# Tuning an antibody Fv against a helix-turn-helix protein

Target, a DNA binding HTH domain-containing protein from Acidobacteriota: MKEQSLNGRMGALVDELVHRGLTLEQARREFERQFIVASLRSNDGNVGRSAKSLGIHRNTLRNKVANLGIETEDYAARRQRGVGQRRSRRASSASEA

Starting antibody Fv: VH: QVQLQESGPGLVKPSETLSLTCTVSGFSVSSRFWHWVRQAPGKGLEWLGVIEPNGNTYYNTPFTSRLTISVDTSKNQFSLKLSSVTAADTAVYYCARGGSSGFPHWGQGTLVTVSS VL: EIVLTQSPDFQSVTPKEKVTITCRASQSLLSGFHWYQQKPDQSPKLLIKHGSELLSGIPSRFSGSGSGTDFTLTINSLEAEDAATYYCQQTQQYPHTFGQGTKLEIK

The predicted pose of the binder on its target:
Amino acid sequence: MKEQSLNGRMGALVDELVHRGLTLEQARREFERQFIVASLRSNDGNVGRSAKSLGIHRNTLRNKVANLGIETEDYAARRQRGVGQRRSRRASSASEA
Amino acid sequence: QVQLQESGPGLVKPSETLSLTCTVSGFSVSSRFWHWVRQAPGKGLEWLGVIEPNGNTYYNTPFTSRLTISVDTSKNQFSLKLSSVTAADTAVYYCARGGSSGFPHWGQGTLVTVSS
Amino acid sequence: EIVLTQSPDFQSVTPKEKVTITCRASQSLLSGFHWYQQKPDQSPKLLIKHGSELLSGIPSRFSGSGSGTDFTLTINSLEAEDAATYYCQQTQQYPHTFGQGTKLEIK
């Protein structure tokens, strides 16, 4: 079994997308969407911190989020979600950019 | 926090133009993707079209010659006009907000009947 | 245009039983696939986005699975309140399309 580099894994993914008949624009939008979502998850939905992580201005990120249909509130810290476990993490979450 | 409400005449004569307005609260109408979806009585959901934040519109193929979606930023509304209607256009019309992650917000729907 | 075909069109089910609804897409989908519930005289309600992600407030008895062209909605233990029509949707390309719907009734 040959070890695959990050670039090699990217190439294999791209080959699969092309084989399945996806257009360049469909692939570009999905990659961009997932990249932005990963940044939002890492930053608890905070647009300002996510924009900084992505290397773009917050207004640019807001425009991309709107154009891609991303709901930033879905990535807010989950300190309130149904479980009784209490932590002091709430101070790390700012849902407003 | 987001609320959408359809309004307009419930009865439209054949060959005339169906005109509906969706009043938006919770967002600027210019900041999101806004859709019209309809449902004929007893039938499934049919996507009509979208207006994007940049003002571009896209319409489902059967409607490209008859459908216009527009925004009025001063009233925070977006609108649907469907020309040359027939009885086949009788449906409940929904406005909705959404995008690549589906449509999480819908209006309550308004029935429009096309009849002489 | 991406056509979505649901199966079955109609299912009469007993409470507490497992229900499975399928949706087949005419082209491969990445993440632009979603499930809706619509009760009589109500607007559609988004249940599951991106094939498997439950929206907040949706009971855990609902789940979604599948990828590519074949997607499944599962209700693990049917409740009376789940009687509704269910729609799949793709948002990968315009025109956005819905499946024809699957109506669930309680026996």
């Amino acid at each position: 079994m040959k070890e695959q580099s990050l670039n090699g894994r990217m190439g294999a993914l791209v080959d699969e997308l092309v084989h399945r008949g996806l257009t360049l624009e469909q692939a570009r939008r999905e990659f961009e969407r997932q990249f932005i979502v990963a940044s939002l998850r890492s930053n608890d939905g905070n647009v300002g911190r996510s924009a900084k992580s992505l290397g773009i201005h917050r207004n640019t990120l807001r425009n991309k989020v709107a154009n891609l249909g991303i709901e930033t509130e879905d990535y807010a810290a989950r300190r309130q979600r149904g479980v009784g476990q209490r932590r002091s993490r709430r101070a790390s979450s700012a849902s407003e950019a | 926090q987001v609320q959408l409400q359809e309004s307009g005449p419930g009865l439209v004569k054949p060959s005339e133009t169906l005109s509906l307005t969706c009043t938006v609260s919770g967002f600027s109408v210019s900041s999101r993707f806004w859709h019209w979806v309809r449902q004929a009585p007893g039938k499934g959901l049919e996507w009509l079209g979208v207006i994007e934040p940049n003002g571009n519109t896209y319409y489902n193929t059967p409607f490209t010659s008859r459908l216009t979606i527009s925004v009025d930023t001063s009233k925070n509304q977006f609108s649907l006009k469907l020309s040359s209607v027939t009885a086949a256009d009788t449906a409940v019309y929904y406005c909705a907000r959404g995008g690549s992650s589906g449509f999480p917000h819908w209006g309550q729907g308004t029935l429009v009947t096309v009849s002489s | 245009e991406i056509v979505l075909t649901q199966s079955p069109d109609f299912q009469s089910v007993t409470p507490k039983e497992k229900v499975t609804i399928t949706c087949r897409a005419s082209q491969s989908l990445l993440s632009g696939f979603h499930w809706y519930q619509q009760k009589p005289d109500q607007s559609p309600k988004l249940l599951i986005k991106h094939g498997s992600e439950l929206l907040s407030g949706i009971p855990s008895r609902f789940s979604g699975s599948g990828s590519g062209t074949d997607f499944t909605l599962t209700i693990n233990s049917l409740e009376a309140e789940d009687a509704a029509t269910y729609y799949c949707q793709q948002t990968q390309q315009y025109p956005h399309t819905f499946g024809q719907g699957t109506k669930l009734e309680i026996k």

Binder residues are marked HC (heavy chain) or LC (light chain), and unmarked residues belong to the target. Numbering runs sequentially along each chain, without an antibody scheme.

The site is mostly helical. At the start, the LC lies against Leu17, Arg20 and Leu22 and hydrogen bonds to Gln26, Glu30 and Arg33. The HC covers Ala66 through Gly69. Salt bridges join HC Arg97 to Glu71 and framework residue LC Lys49 to Asp74.

All structures and effects on binding here are a prediction model's estimates, presumably sensible but never measured. Each candidate is made from the parent sequence, the best design so far, and compared with it.

## Candidate 1

Problem: What happens when HC Pro53 to Gln (CDR-H2) is combined with LC His50 to Lys (CDR-L2) and LC Gln92 to Arg (CDR-L3)?

Solution: The calculation strongly disfavors the set, and the parent sequence stays. In the parent, HC Pro53 grazes Ala66 and Asn67, LC His50 grazes Arg33, and LC Gln92 rests on Gln26. The candidate cannot be placed reliably, so its contacts are unknown. Added positive charge may suit this arginine-rich surface poorly, but no single mutation can be blamed.

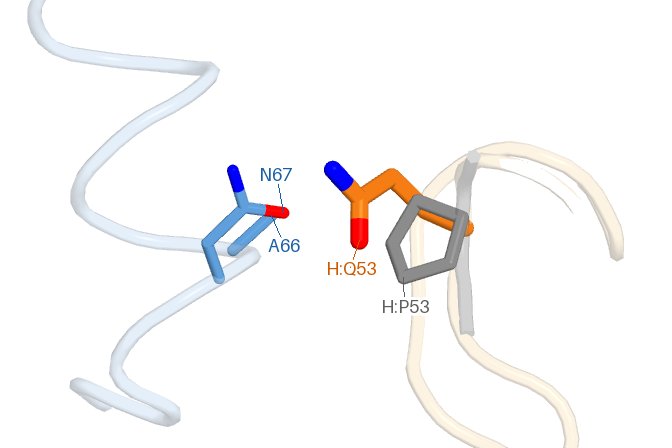
HC Pro53 to Gln is laid onto the parent's pose near target Ala66 and Asn67, with the old side chain gray, the new one orange and target residues blue. These views use one predicted model apiece and draw its polar contacts as dashes; the text follows the consensus of the predictions, so the two can differ.

## Candidate 2

Problem: How do HC Ser31 to Thr and HC Phe33 to Trp (CDR-H1) fare alongside LC Ser31 to Asp (CDR-L1)?

Solution: They come out far behind in the prediction and are dropped. Originally HC Ser31 just reaches Ala66, HC Phe33 lies against Ala66 and Asn67, and LC Ser31 hydrogen bonds to Glu30 and Arg33. No dependable complex emerges afterward. The larger indole might crowd the helix, or the aspartate might repel Glu30.

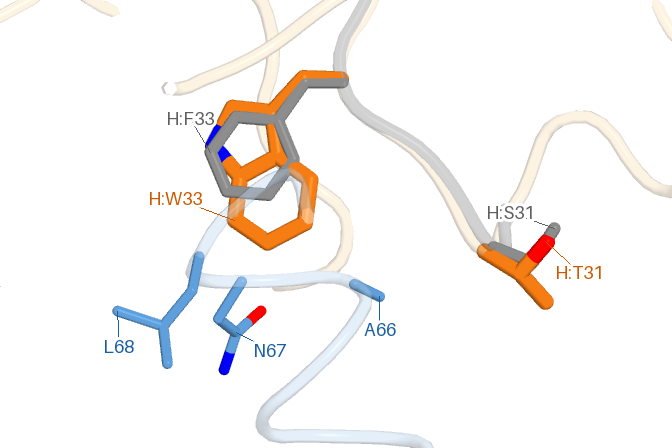
HC Phe33 to Trp and HC Ser31 to Thr are overlaid on the parent's pose beside target Ala66, Asn67 and Leu68.

## Candidate 3

Problem: What follows from pairing HC Arg97 to Ile (CDR-H3) with LC Ser31 to Asp?

Solution: The pair is predicted to impair binding severely and is not kept. Isoleucine cannot replace the salt bridge from HC Arg97 to Glu71, and aspartate again puts negative charge where a hydroxyl bonded to Glu30. Either could matter, although the model offers no trustworthy arrangement to check.

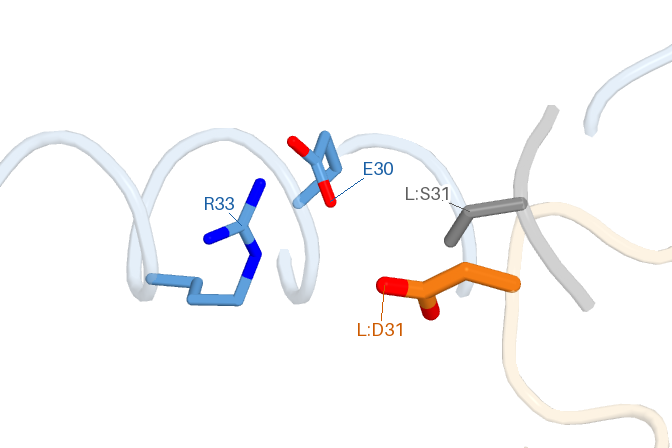
LC Ser31 to Asp appears with target Glu30 and Arg33.

## Candidate 4

Problem: What is the effect of HC Arg97 to Asn and HC Ser101 to Ala, both in CDR-H3, with LC Ser31 to Phe?

Solution: By the model, this candidate is much less likely to bind, so the starting design remains the parent sequence. The mutations remove the charge that pairs with Glu71, the hydroxyl that bonds to the Gly69 backbone, and the hydroxyl that meets Glu30 and Arg33. The resulting placement is uncertain, and these losses cannot be weighed separately.

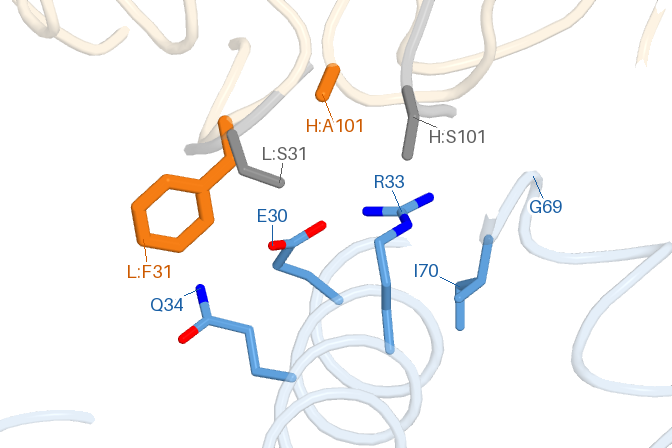
LC Ser31 to Phe and HC Ser101 to Ala are shown with target Glu30, Arg33, Gln34, Gly69 and Ile70.

## Candidate 5

Problem: What does LC Ser28 to Trp, in CDR-L1, do alone?

Solution: It is predicted to improve binding and enters the parent sequence. Serine touches only Arg20, whereas tryptophan spans Arg20 and the loop residue Leu22. Its flat ring probably buries more nonpolar surface along the arginine and leucine side chains.

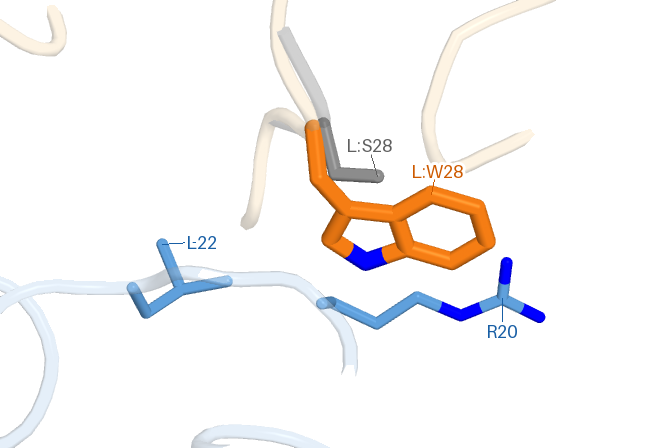
LC Ser28 to Trp is drawn beside target Arg20 and Leu22.

## Candidate 6

Problem: How does LC Trp28 to Glu compare at the same position?

Solution: The mutation is computed to be highly unfavorable, and tryptophan stays. Glutamate still touches Arg20 and Leu22 and even adds a salt bridge to Arg20. That ion pair apparently fails to repay the loss of aromatic surface and the cost of holding a charge next to leucine.

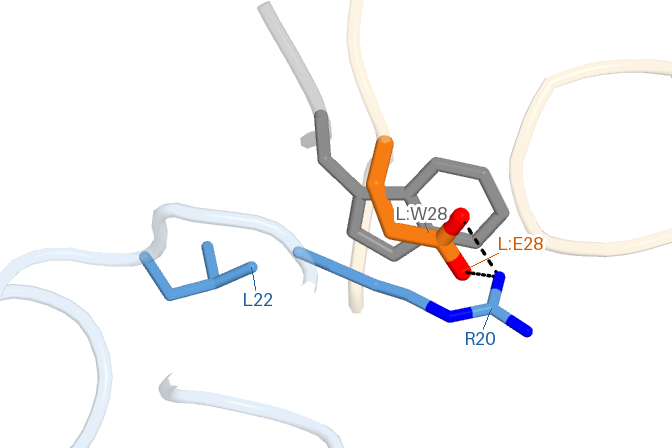
LC Trp28 to Glu appears with target Arg20 and Leu22.

## Candidate 7

Problem: Within CDR-H3, what comes of HC Ser100 to Gln with HC Pro104 to Arg?

Solution: The pair is favored by the calculation, and both carry forward. HC Gln100 trades serine's hydrogen bond to the Leu68 backbone for one to Glu30, and leans on Arg33. Where proline only brushed Glu71, HC Arg104 lies against it and forms a salt bridge with Asp74. A long cation plausibly suits this acidic patch, though either mutation could supply the gain.

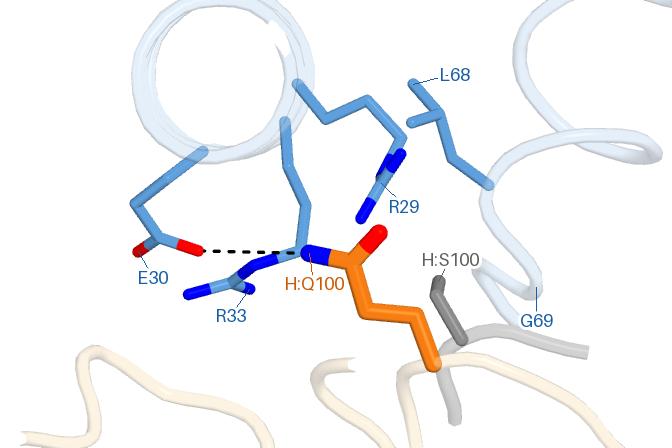
HC Ser100 to Gln is shown among target Arg29, Glu30, Arg33, Leu68 and Gly69.

## Candidate 8

Problem: How does the model treat HC Arg32 to Tyr (CDR-H1), HC Gln100 to Ser and LC Phe33 to Arg (CDR-L1)?

Solution: They come out behind, leaving the parent sequence intact. HC Ser100 returns to the Leu68 backbone, giving up Glu30 and Arg33. HC Tyr32 loses arginine's faint contact with Ala66, and neither residue at LC position 33 steadily engages the target. CDR-L1 gains packing against Leu17 and Glu30, but LC Ser31 loses its bond to Arg33. The missing glutamine contacts may contribute, as may an indirect effect on loop shape.

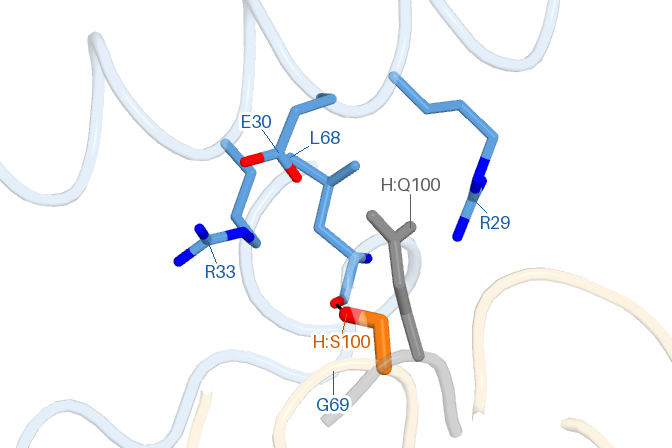
HC Gln100 to Ser is drawn with target Arg29, Glu30, Arg33, Leu68 and Gly69.

## Candidate 9

Problem: What results from HC Arg104 to Leu together with LC Ser31 to Lys?

Solution: Predicted binding is impaired, and neither is retained. Leucine lets go of Glu71 and Asp74. LC Lys31 rests against Glu30 without forming a salt bridge or keeping serine's hydrogen bonds. The binder moves, bringing HC Phe33 onto Ala66 and breaking the bond from HC Gln100 to Glu30. The lost polar contacts are a likely cost.

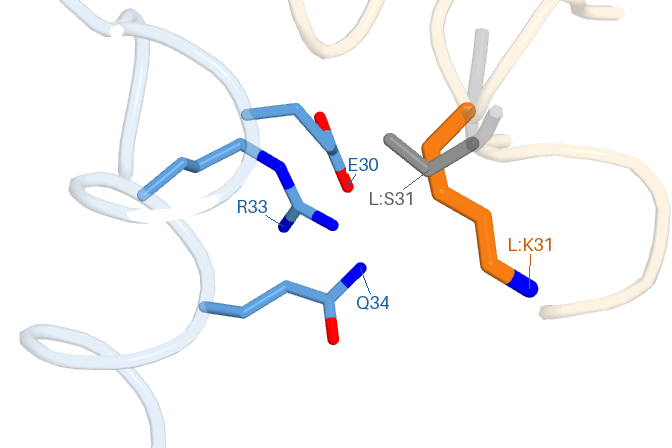
LC Ser31 to Lys appears beside target Glu30, Arg33 and Gln34.

## Candidate 10

Problem: What if CDR-H3 takes HC Gln100 to Ser and HC Arg104 to Ala?

Solution: This is disfavored by the calculation, so the parent sequence holds. As the binder repositions, HC Ser100 makes a backbone-to-backbone hydrogen bond with Gly69 in place of glutamine's contacts with Glu30 and Arg33. Alanine holds neither Glu71 nor Asp74. Together with Candidate 9, this suggests that HC Arg104 is useful, although neither isolates it.

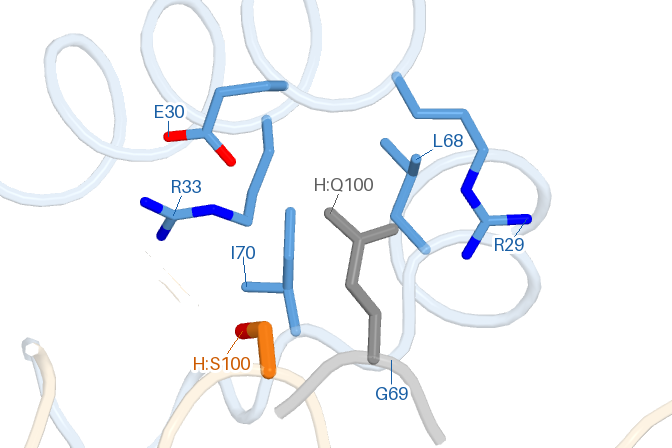
HC Gln100 to Ser is shown with nearby target residues, including Glu30, Arg33 and Gly69.

## Candidate 11

Problem: How does LC Leu30 to Phe, in CDR-L1, affect the design?

Solution: The model makes it less likely to bind, and leucine stays. Phenylalanine keeps the contacts with Leu22 and Glu30 and reaches Leu17, as LC Trp28 now does. However, the binder shifts, losing hydrogen bonds from HC Ser101 to Gly69 and from LC Ser31 to Arg33, along with LC Gln92's packing against Gln26. The ring seems to fit only by displacing the wider interface.

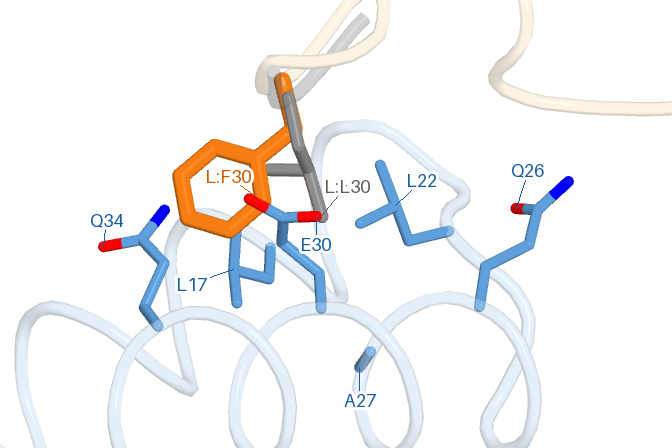
LC Leu30 to Phe is drawn among target residues including Leu17, Leu22, Gln26 and Glu30.

## Candidate 12

Problem: Where do HC Gln100 to Thr, LC Trp28 to Ser and LC Gln92 to Glu leave the design?

Solution: It falls far behind in the prediction, and the set is discarded. In a shifted complex, HC Thr100 bonds to the Leu68 backbone instead of Glu30. LC Ser28 keeps Leu22 and gains a backbone hydrogen bond with Gln26, but leaves Arg20. LC Glu92 still lies against Gln26, adding a hydrogen bond to it and a backbone one with Arg29, while LC Gln93 loses its bond to Gln26. Given Candidate 5, removing tryptophan probably contributes despite the new polar contacts.

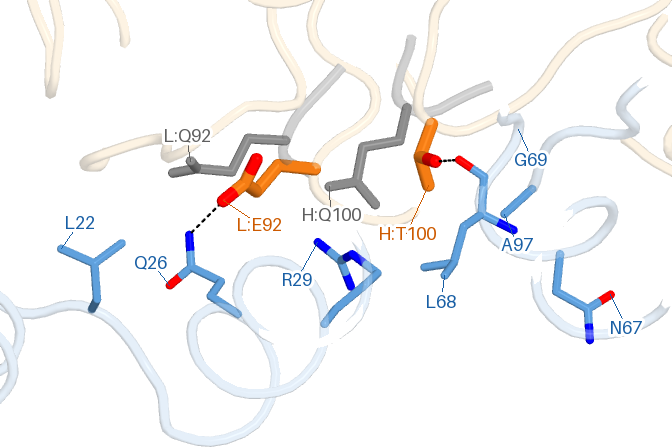
HC Gln100 to Thr and LC Gln92 to Glu appear with target residues including Gln26, Arg29 and Leu68.

## Candidate 13

Problem: What happens with HC Trp34 to Leu (CDR-H1) plus HC Gly99 to Ser and HC Gln100 to Asp (CDR-H3)?

Solution: The combination is computed to be favorable and becomes the parent sequence. HC Asp100 leaves Glu30 and Arg33 for a salt bridge with Arg29. HC Ser99 bonds to the Gly69 backbone, where glycine had no lasting contact. HC position 34 has no stable contact before or after.

The binder also resettles. LC Trp28 and LC Leu30 reach Leu17, and LC Gln92 gains a backbone hydrogen bond with Gln26. Bonds from HC Ser101 to Gly69, LC Ser31 to Arg33 and LC Gln93 to Gln26 disappear. The new ion pair and added nonpolar packing may outweigh these losses, but the credit belongs to the set.

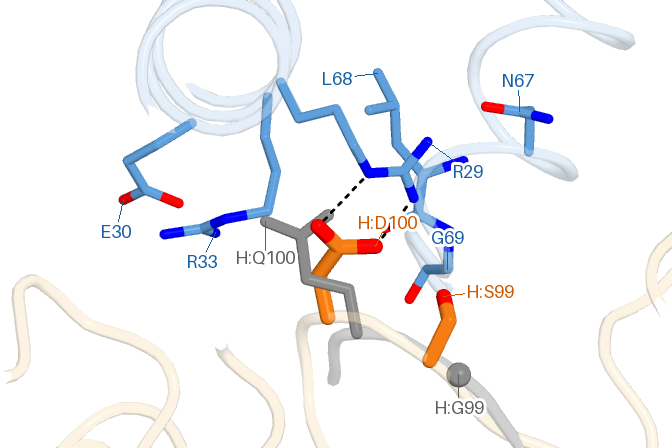
HC Gln100 to Asp and HC Gly99 to Ser are shown with target residues including Arg29, Glu30, Arg33 and Gly69.

## Candidate 14

Problem: What does LC Gln92 to His do in CDR-L3?

Solution: The prediction is essentially unchanged, and glutamine is retained. Histidine preserves the backbone hydrogen bond with Gln26, which presumably depends little on the side chain. Elsewhere, HC Arg32 gains a bond to the Ile70 backbone, while LC Trp28 loses Leu17 and LC Leu30 loses Leu17 and Leu22. These changes may roughly cancel.

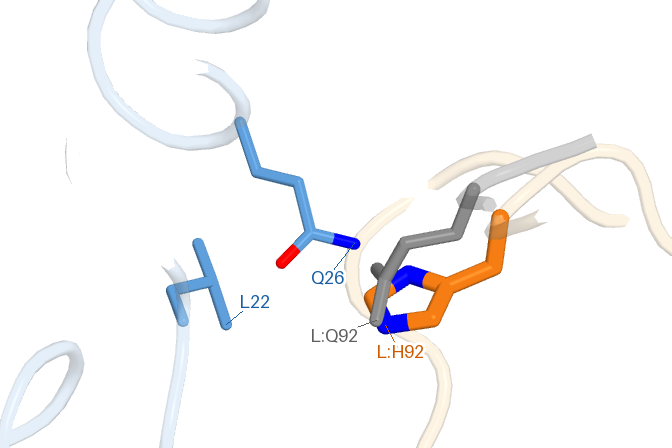
LC Gln92 to His is drawn near target Leu22 and Gln26.

## Candidate 15

Problem: How do HC Phe33 to Asn, HC Arg104 to Lys and LC His50 to Trp fare together?

Solution: The calculation disfavors them, and the parent sequence stands. HC Asn33 only skims Asn67, against which phenylalanine rested. LC Trp50 touches Arg33 but lacks histidine's hydrogen bond to it. HC Lys104 preserves the Glu71 contact and Asp74 salt bridge, so the other mutations are likelier causes. Hydrogen bonds also rearrange: HC Ser99 releases Gly69, HC Arg32 finds the Ile70 backbone, and LC Gln93 replaces LC Gln92 at Gln26.

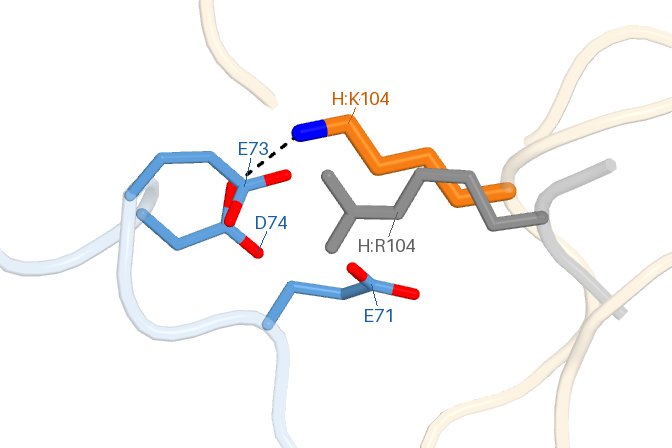
HC Arg104 to Lys appears with target Glu71, Glu73 and Asp74.

## Candidate 16

Problem: What is the effect of LC Trp28 to Met?

Solution: It is predicted to impair binding, so tryptophan remains. Methionine touches Arg20 but gives up Leu17 and Leu22. A slender hydrophobic chain apparently cannot cover the patch that the indole spans.

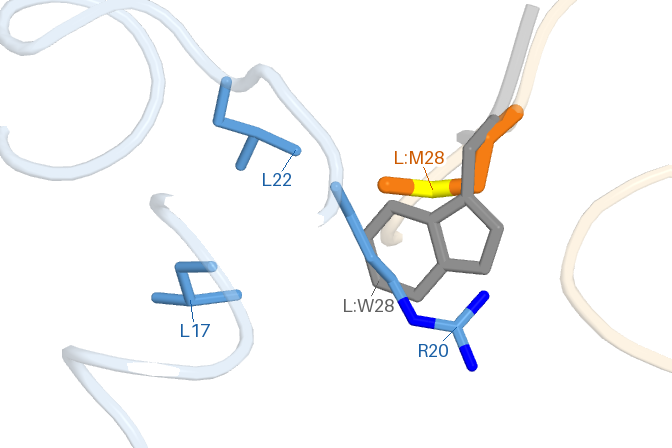
LC Trp28 to Met is shown beside target Leu17, Arg20 and Leu22.

## The resulting design

The best design overall is Candidate 13: VH: QVQLQESGPGLVKPSETLSLTCTVSGFSVSSRFLHWVRQAPGKGLEWLGVIEPNGNTYYNTPFTSRLTISVDTSKNQFSLKLSSVTAADTAVYYCARGSDSGFRHWGQGTLVTVSS VL: EIVLTQSPDFQSVTPKEKVTITCRASQWLLSGFHWYQQKPDQSPKLLIKHGSELLSGIPSRFSGSGSGTDFTLTINSLEAEDAATYYCQQTQQYPHTFGQGTKLEIK

Relative to the start, it carries HC Trp34 to Leu, HC Gly99 to Ser, HC Ser100 to Asp, HC Pro104 to Arg and LC Ser28 to Trp. It comes out far ahead of the starting design in the prediction, and its interface is modelled with confidence.

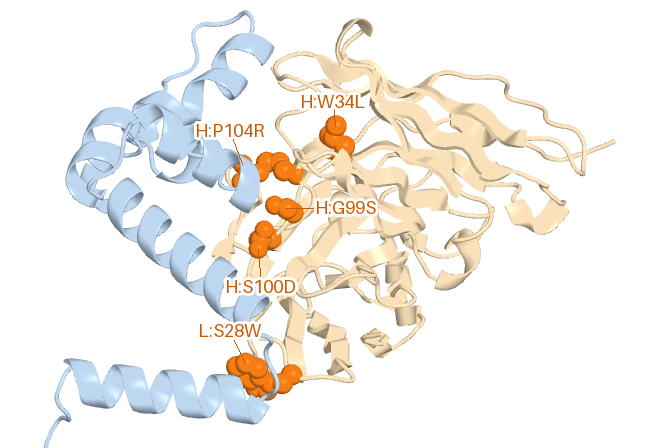
The whole final complex shows the target in pale blue and the binder in pale orange, with side chains that differ from the start as orange spheres.

## What this target wants

Over Leu17, Arg20 and Leu22, the predictions favor a broad aromatic residue at LC position 28 and leucine at LC position 30. Single mutations make this the firmest lesson: tryptophan leads serine, glutamate and methionine at the former, and leucine leads phenylalanine at the latter.

At Glu71 and Asp74, the favored designs present long cations: HC Arg97, HC Arg104 and LC Lys49. The best also offers an acid, HC Asp100, to Arg29, a small hydroxyl, HC Ser99, to the Gly69 backbone, and a ring, HC Phe33, to Asn67. Polar LC Ser31 and LC His50 hydrogen bond to Glu30 and Arg33 respectively. These preferences rest on modelled contacts and combined mutations, so they are less certain. LC position 92 accepts glutamine or histidine.

The predictions argue against replacing LC Trp28, even for a salt bridge, and against phenylalanine at LC position 30. They also disfavor every combination tried that removes the charge at HC position 97 or 104, or replaces LC Ser31 with a charged or bulky residue.